Target, an integrase from Photorhabdus (possibly a single domain): MKIYLGKYAITYSRNRYYLNIRQVWTHGPHKGKERLVNFAQYTTISELTNRILMLDVNRADIKTLQQLSDRVELIAKEFAGKLKGAM

Starting design, a 93-residue minibinder: SLSIEEQAQRSIAHNGLARLLIIILARSKDPKHRAIARELALPYLRGEPLTSAQVKRAVSVKVSAAAIRSAFESFPDSDEDIEREFEAILRAA

Backbone model:
Amino acid sequence: MKIYLGKYAITYSRNRYYLNIRQVWTHGPHKGKERLVNFAQYTTISELTNRILMLDVNRADIKTLQQLSDRVELIAKEFAGKLKGAM
Amino acid sequence: SLSIEEQAQRSIAHNGLARLLIIILARSKDPKHRAIARELALPYLRGEPLTSAQVKRAVSVKVSAAAIRSAFESFPDSDEDIEREFEAILRAA
């Protein structure tokens, strides 16, 4: 399983969800190819999605609780749709 | 049982939103905000998704952008820590 969310990619292996940053090689024999750099892993979907939510909303310029709610719904629909498509 | 995509959607849209709203409101110095946090924490601990009415009531509360940012910066990382904090909210801790 591999799911892309903007700068991030989620992979699943050995009962763990891996949260990765998408990078492109700038040098060497792999130049121009994408790589995934892991920076976090979780055993439950709840912890993974909590981290995804925190990463996304922290980067948004959210000033009100209504804006927070709107952003959370957007992310929820996007992630759920990508999970369904990856299955 | 729920499919993985249903689990993910609930985790983000229902549980994730609920956690954020409860924490932001519970940390407010305004007792009316803290009362709303307690109203949300109880169904959350029961595993119940927020209703549309509960969401509308909570998001109509005016809080500062700083309060929202503070919640992101100090948000609990585990389900166990979240549950413990919310139980403390209900006990009028």

The site is a mostly helical face of the target, running from Ile45 to Met87. All structures and binding effects here are computational predictions, with no experiment behind them. Each trial alters the incumbent, the best design so far, and is judged against it. Replaced residues are the binder's, and the residues they touch are the target's.

## Trial 1

Q: Gln9 touches Ala76 and Ala80; Ile12 lies against Thr49, Ile75, Ala76 and Phe79; Phe72 meets Val57, Asn58 and Leu68. Would Q9M, I12M and F72Q together mature affinity?

A: No, predicted affinity erodes. Met9 shifts toward Ile45 and Leu83, Met12 moves to Ile45 and Ser46, and Gln72 only grazes the target. The binder's first helix appears to sit differently, though no single replacement can be blamed.

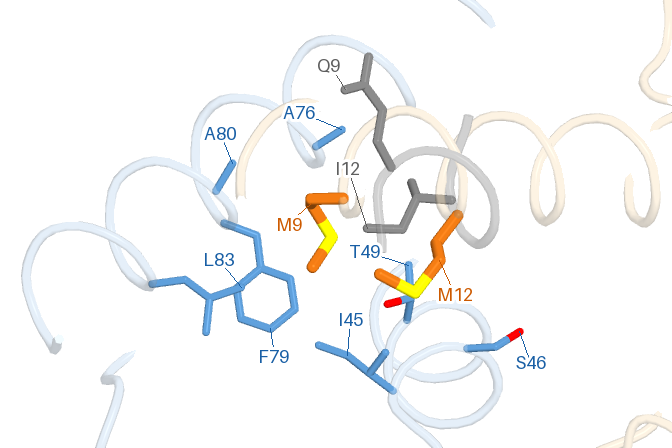
I12M and Q9M near target Ile45, Ser46 and Phe79, with the old binder overlaid on the new pose (old side chains gray, new orange, target blue). In every panel, a dashed line is a polar contact in that particular model; the text goes by what most predictions agree on, which may be fewer bonds.

## Trial 2

Q: Ser11 hydrogen-bonds to Thr49, and Ile24 rests against Leu65. Are S11V and I24H likely to reinforce the interaction?

A: No, it is likely badly undermined, and no reliable pose emerges. Valine's side chain cannot hydrogen-bond, and histidine brings polarity to a greasy contact; either could matter.

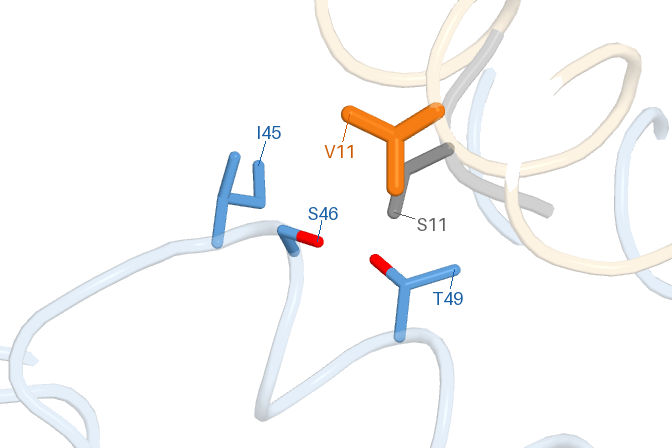
S11V with target Ile45, Ser46 and Thr49.

## Trial 3

Q: Leu20 covers Leu53, Met54 and Leu68; Leu21 touches Leu65; Ile68 lies along Ile62 to Leu65. Does binding survive L20M, L21A and I68H intact?

A: No, predicted binding weakens sharply, and the binder's placement is uncertain. Disturbing several hydrophobic contacts at once may be too much.

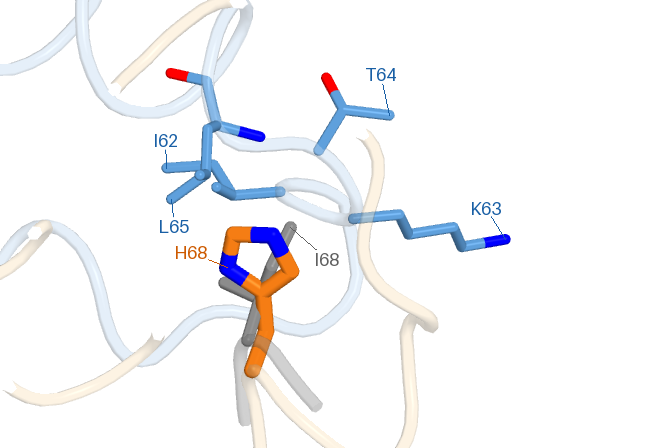
I68H with target Ile62, Lys63, Thr64 and Leu65.

## Trial 4

Q: Ala13 grazes Val72 and Ala76, Ala58 brushes Leu65, and Asp77 has no lasting contact. How do A13D, A58I and D77N affect affinity?

A: Predicted affinity decreases. The new side chains add no firm contact, and binder Ile12 loses target Ile75. A carboxylate beside nonpolar surface may be costly, but the contacts explain little.

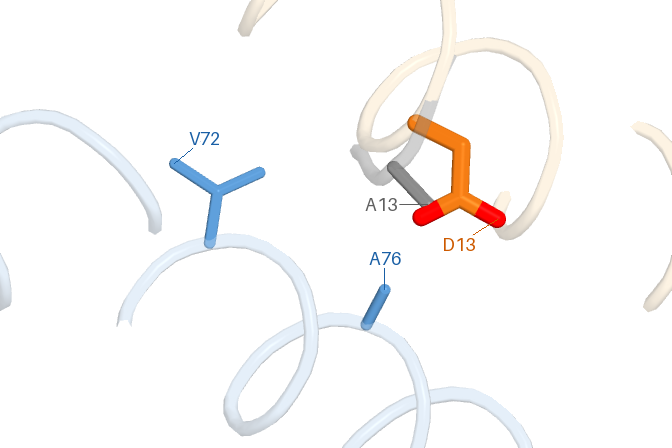
A13D with target Val72 and Ala76.

## Trial 5

Q: Ile12 sits among Thr49, Ile75, Ala76 and Phe79, Ala58 skims Leu65, and Ile68 follows Ile62 to Leu65. Are I12A, A58V and I68K beneficial, detrimental or neutral?

A: Strongly detrimental in the prediction, with no dependable pose. Alanine probably leaves a hollow, while lysine brings positive charge near target Lys63.

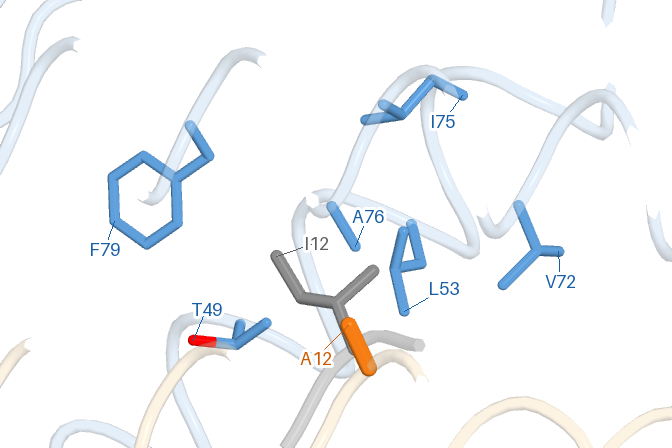
I12A with target Thr49, Ile75, Ala76 and Phe79.

## Trial 6

Q: Ile12 and Ala58 sit as before, and Ala65 touches Lys63. What's the binding verdict on I12M, A58G and A65V?

A: Favorable: stronger predicted binding, so this becomes the incumbent. Met12 keeps Thr49, Ala76 and Phe79 and trades Ile75 for Ile52. Val65 still touches Lys63, and Gly58 stays marginal. Flexible methionine may suit this hydrophobic patch, although trial 1 suggests that its seating depends on the accompanying replacements.

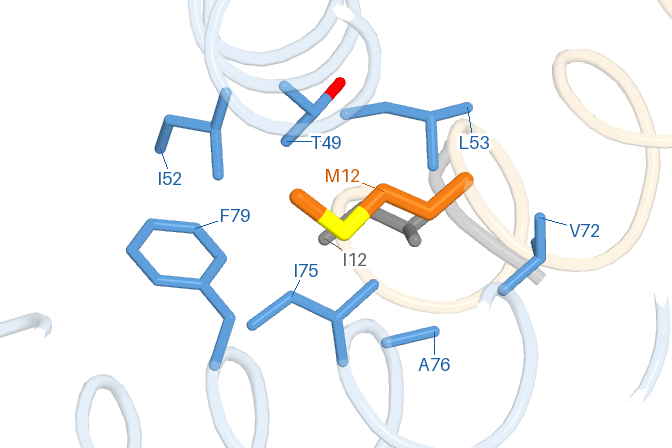
I12M with target Thr49, Ile52, Ala76 and Phe79.

## Trial 7

Q: Leu20 lies against Leu53, Met54 and Leu68. Would L20D count as affinity-maturing?

A: No, it erodes predicted affinity. Asp20 only skims Val57, Leu68 and Val72. This lone replacement suggests that a short, charged side chain is a poor cover for the nonpolar surface here.

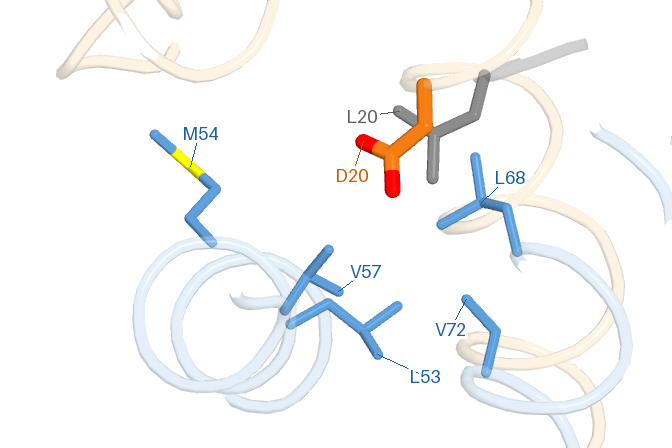
L20D with target Leu53, Met54, Val57, Leu68 and Val72.

## Trial 8

Q: Ala8 touches Ile45 and Phe79, Leu17 meets Ser69 and Val72, and Phe72 contacts Val57, Asn58 and Leu68. Should A8L, L17V and F72R reinforce the interaction?

A: No, it is likely severely undermined. Arg72 hydrogen-bonds to Val57 and Asn58, and Val17 keeps its partners. However, Leu8 merely brushes Ala80, and binder Ile4 loses Ile45, Leu83 and Met87. Leucine may be too bulky at position 8, prying the helix end away.

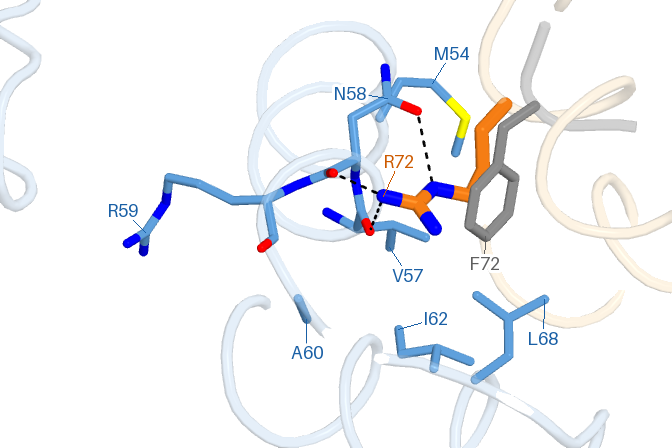
F72R with target Val57, Asn58 and Leu68.

## Trial 9

Q: Gln9 touches Ala76 and Ala80, His14 has no regular partner, and Phe72 meets Val57, Asn58 and Leu68. Does binding survive Q9M, H14G and F72Q?

A: Yes, and it is predicted to improve, giving a new incumbent. Met9 lies against Ala76 and Lys77, Gln72 hydrogen-bonds to the Val57 backbone, and binder Met12 adds Leu53 and Ile75. Gly14 stays clear of the target. Q9M and F72Q also appear in trial 1, so their value seems to depend on context.

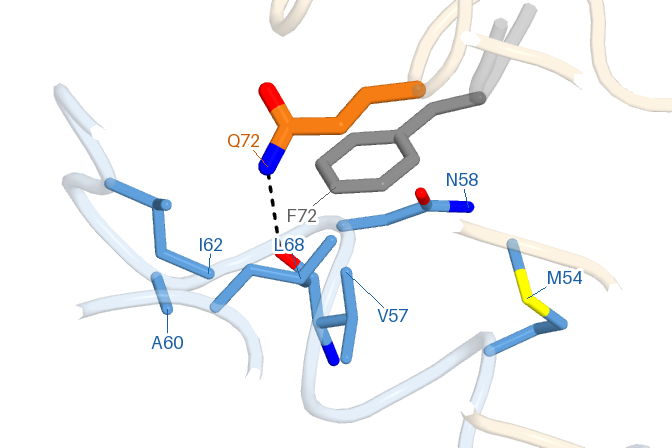
F72Q with target Val57, Asn58 and Leu68.

## Trial 10

Q: Glu5 touches Ala80 and Lys84, Arg19 hydrogen-bonds to Asn50, and Leu21 meets Leu65. What do E5Q, R19Q and L21F do to affinity?

A: Computed affinity decreases. Gln5 adds Leu83 and Phe21 adds Leu68, but Gln19 loses the hydrogen bond. That loss, or removing a negative charge beside target Lys84, may outweigh the extra packing.

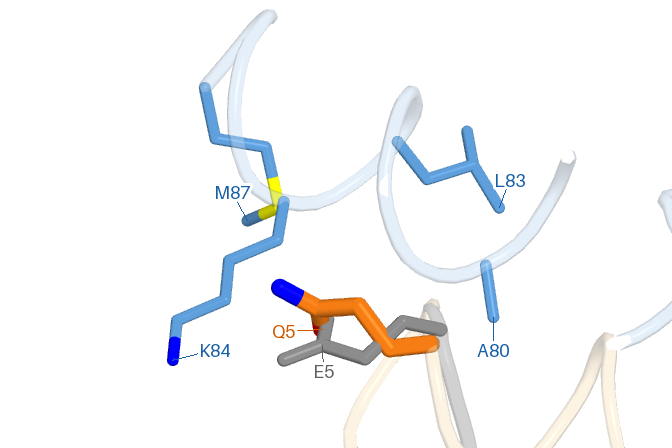
E5Q with target Ala80, Leu83 and Lys84.

## Trial 11

Q: Gln72 touches Val57 and hydrogen-bonds to its backbone. Which label fits Q72W: beneficial, detrimental or neutral?

A: Detrimental, as modelled. Trp72 spreads over Met54, Val57 and Asn58 but gives up the hydrogen bond. In this design, a polar link to the backbone seems worth more than aromatic bulk.

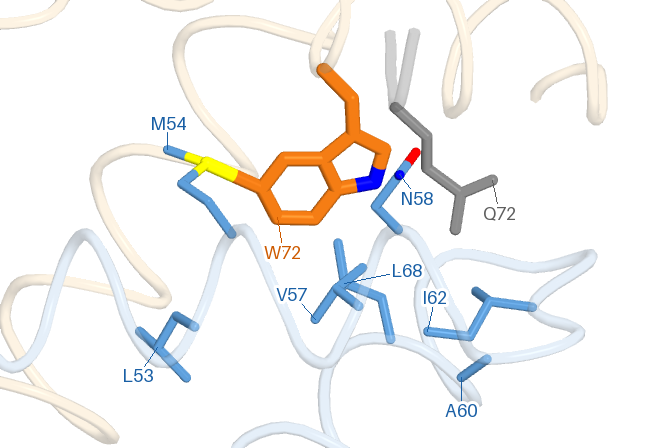
Q72W with target Met54, Val57 and Asn58.

## Trial 12

Q: Met12 nestles among Thr49, Ile52, Leu53, Ile75, Ala76 and Phe79, while Ala13 grazes Val72 and Ala76. What's the verdict on M12R and A13K?

A: Unfavorable: much weaker predicted binding, with no trustworthy pose. Burying arginine among hydrophobic residues is a plausible cause, and lysine may contribute.

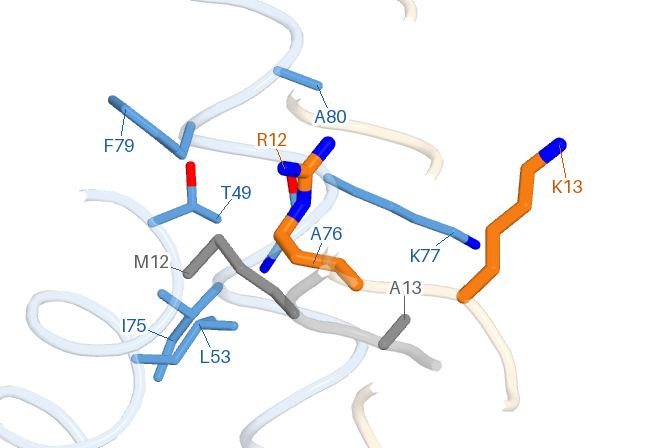
M12R and A13K with target Leu53, Ile75, Ala76 and Phe79.

## Trial 13

Q: Ile24 rests against Leu65, and Ser74, in a loop, has no consistent contact. Would I24V and S74G mature affinity?

A: Yes, predicted affinity matures, and both enter the incumbent. Val24 keeps Leu65, while Gly74 stays clear. Binder Arg69 gains a salt bridge to Asp61 and a hydrogen bond to the Ile62 backbone, while binder Val59 and Ile68 release Leu65. A subtle resettling may help, but Arg69 makes the same bonds in trial 10, so they cannot guarantee a gain.

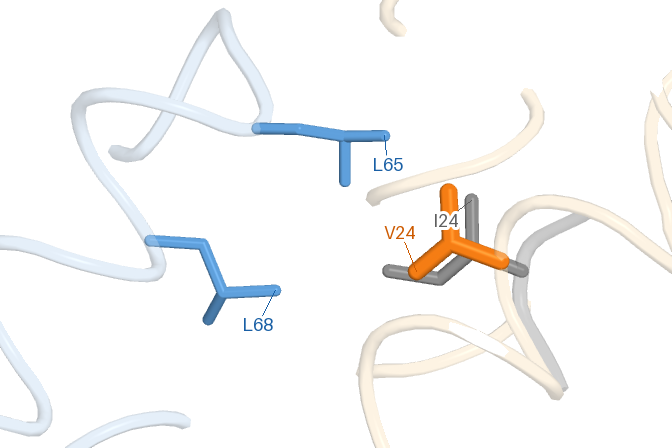
I24V with target Leu65 and Leu68.

## Trial 14

Q: Ser11 hydrogen-bonds to Thr49. Is S11N likely to reinforce the interaction?

A: Yes, it is likely reinforced, and Asn11 joins the incumbent. It keeps the Thr49 bond and adds others to Asn50 and to the side chain and backbone of Ser46. The longer amide, both donor and acceptor, seems well matched to this polar cluster.

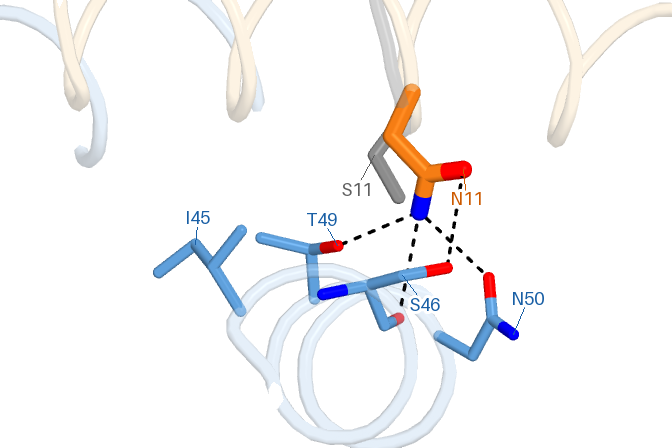
S11N with target Ser46, Thr49 and Asn50.

## Trial 15

Q: Met9 touches Ala76, Lys77 and Ala80; Leu17 meets Ser69 and Val72; Leu20 covers Leu53, Met54, Val57 and Leu68. Does binding come through M9F, L17V and L20F intact?

A: No, it is predicted to weaken. Phe9 and Val17 retain their partners, and Phe20 exchanges Met54 for Val72. Rigid rings or the shorter valine may fit less snugly, but the contacts give no clear cause.

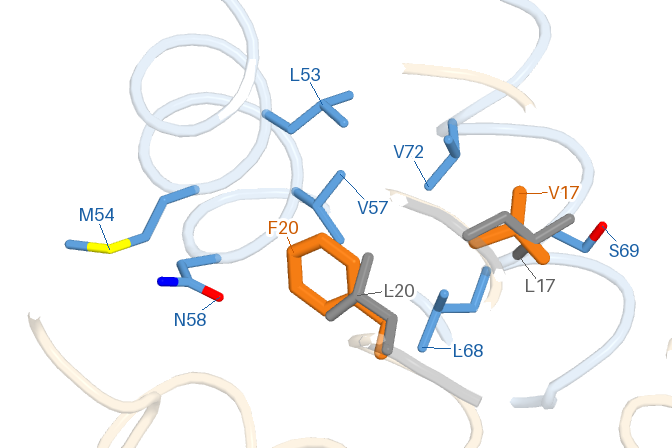
L20F and L17V with target Leu53, Met54, Leu68, Ser69 and Val72.

## Trial 16

Q: Ala8 touches Phe79, Met12 fills the patch around Ile52, Leu53 and Phe79, and Arg19 hydrogen-bonds to Asn50. How does affinity respond to A8D, M12Y and R19N?

A: Predicted affinity decreases steeply. The pose shifts: Asp8 loses contact, Tyr12 moves to Ile45, Ser46 and Thr49, and Asn19 only brushes Asn50. Binder Asp79 ends up near the like-charged target Glu47. Charge at position 8 and bulk at 12 may both unseat the helix.

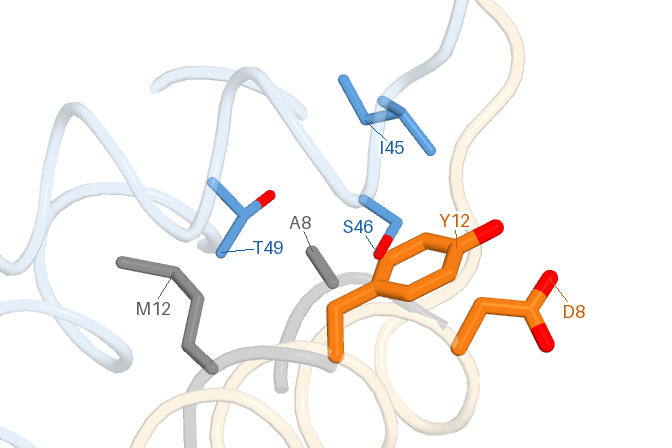
M12Y and A8D near target Ile45, Ser46 and Thr49, with the old binder overlaid on the new pose.

## What the target wants

The best design comes from trial 14 and carries Q9M, S11N, I12M, H14G, I24V, A58G, A65V, F72Q and S74G. It is predicted to bind far better than the start, with a confidently modelled interface.

Final design: SLSIEEQAMRNMAGNGLARLLIIVLARSKDPKHRAIARELALPYLRGEPLTSAQVKRGVSVKVSVAAIRSAQEGFPDSDEDIEREFEAILRAA

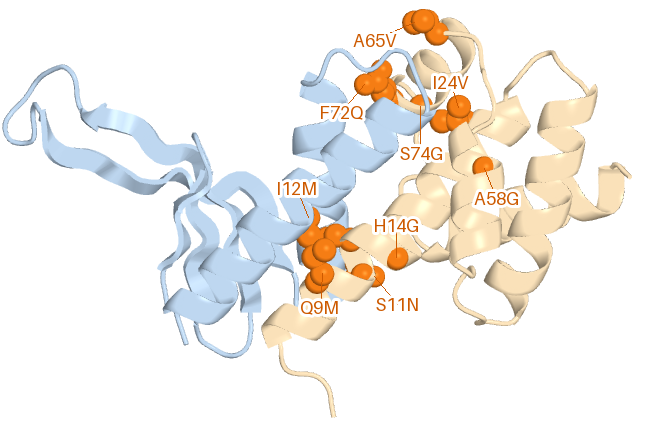
The final complex, with the target pale blue, the binder pale orange and side chains that differ from the start as orange spheres.

The predictions favor a binder whose first helix lays nonpolar side chains along the target: Ile4 near Met87, a small Ala8 against Phe79, Met9 over Ala76, and Met12 among Ile52, Leu53 and Phe79. Further along, Leu17 meets target Val72, Leu20 covers Leu53 and Leu68, and Leu21, Val24 and Leu25 gather around Leu65. From another helix, binder Ile68 lies along target Ile62 to Thr64.

Polar groups are favored where they find partners: binder Asn11 with Ser46, Thr49 and Asn50, Arg19 with Asn50, Arg69 with Asp61, and Gln72 with the backbone of Val57 and Ala60.

Single replacements support asparagine at 11 and argue against aspartate at 20 or tryptophan at 72. Less certainly, since they come in combinations, the predictions disfavor bulk or charge at 8, alanine, arginine or tyrosine at 12, charge at 13, shortening Arg19, and polar side chains at 24 or 68.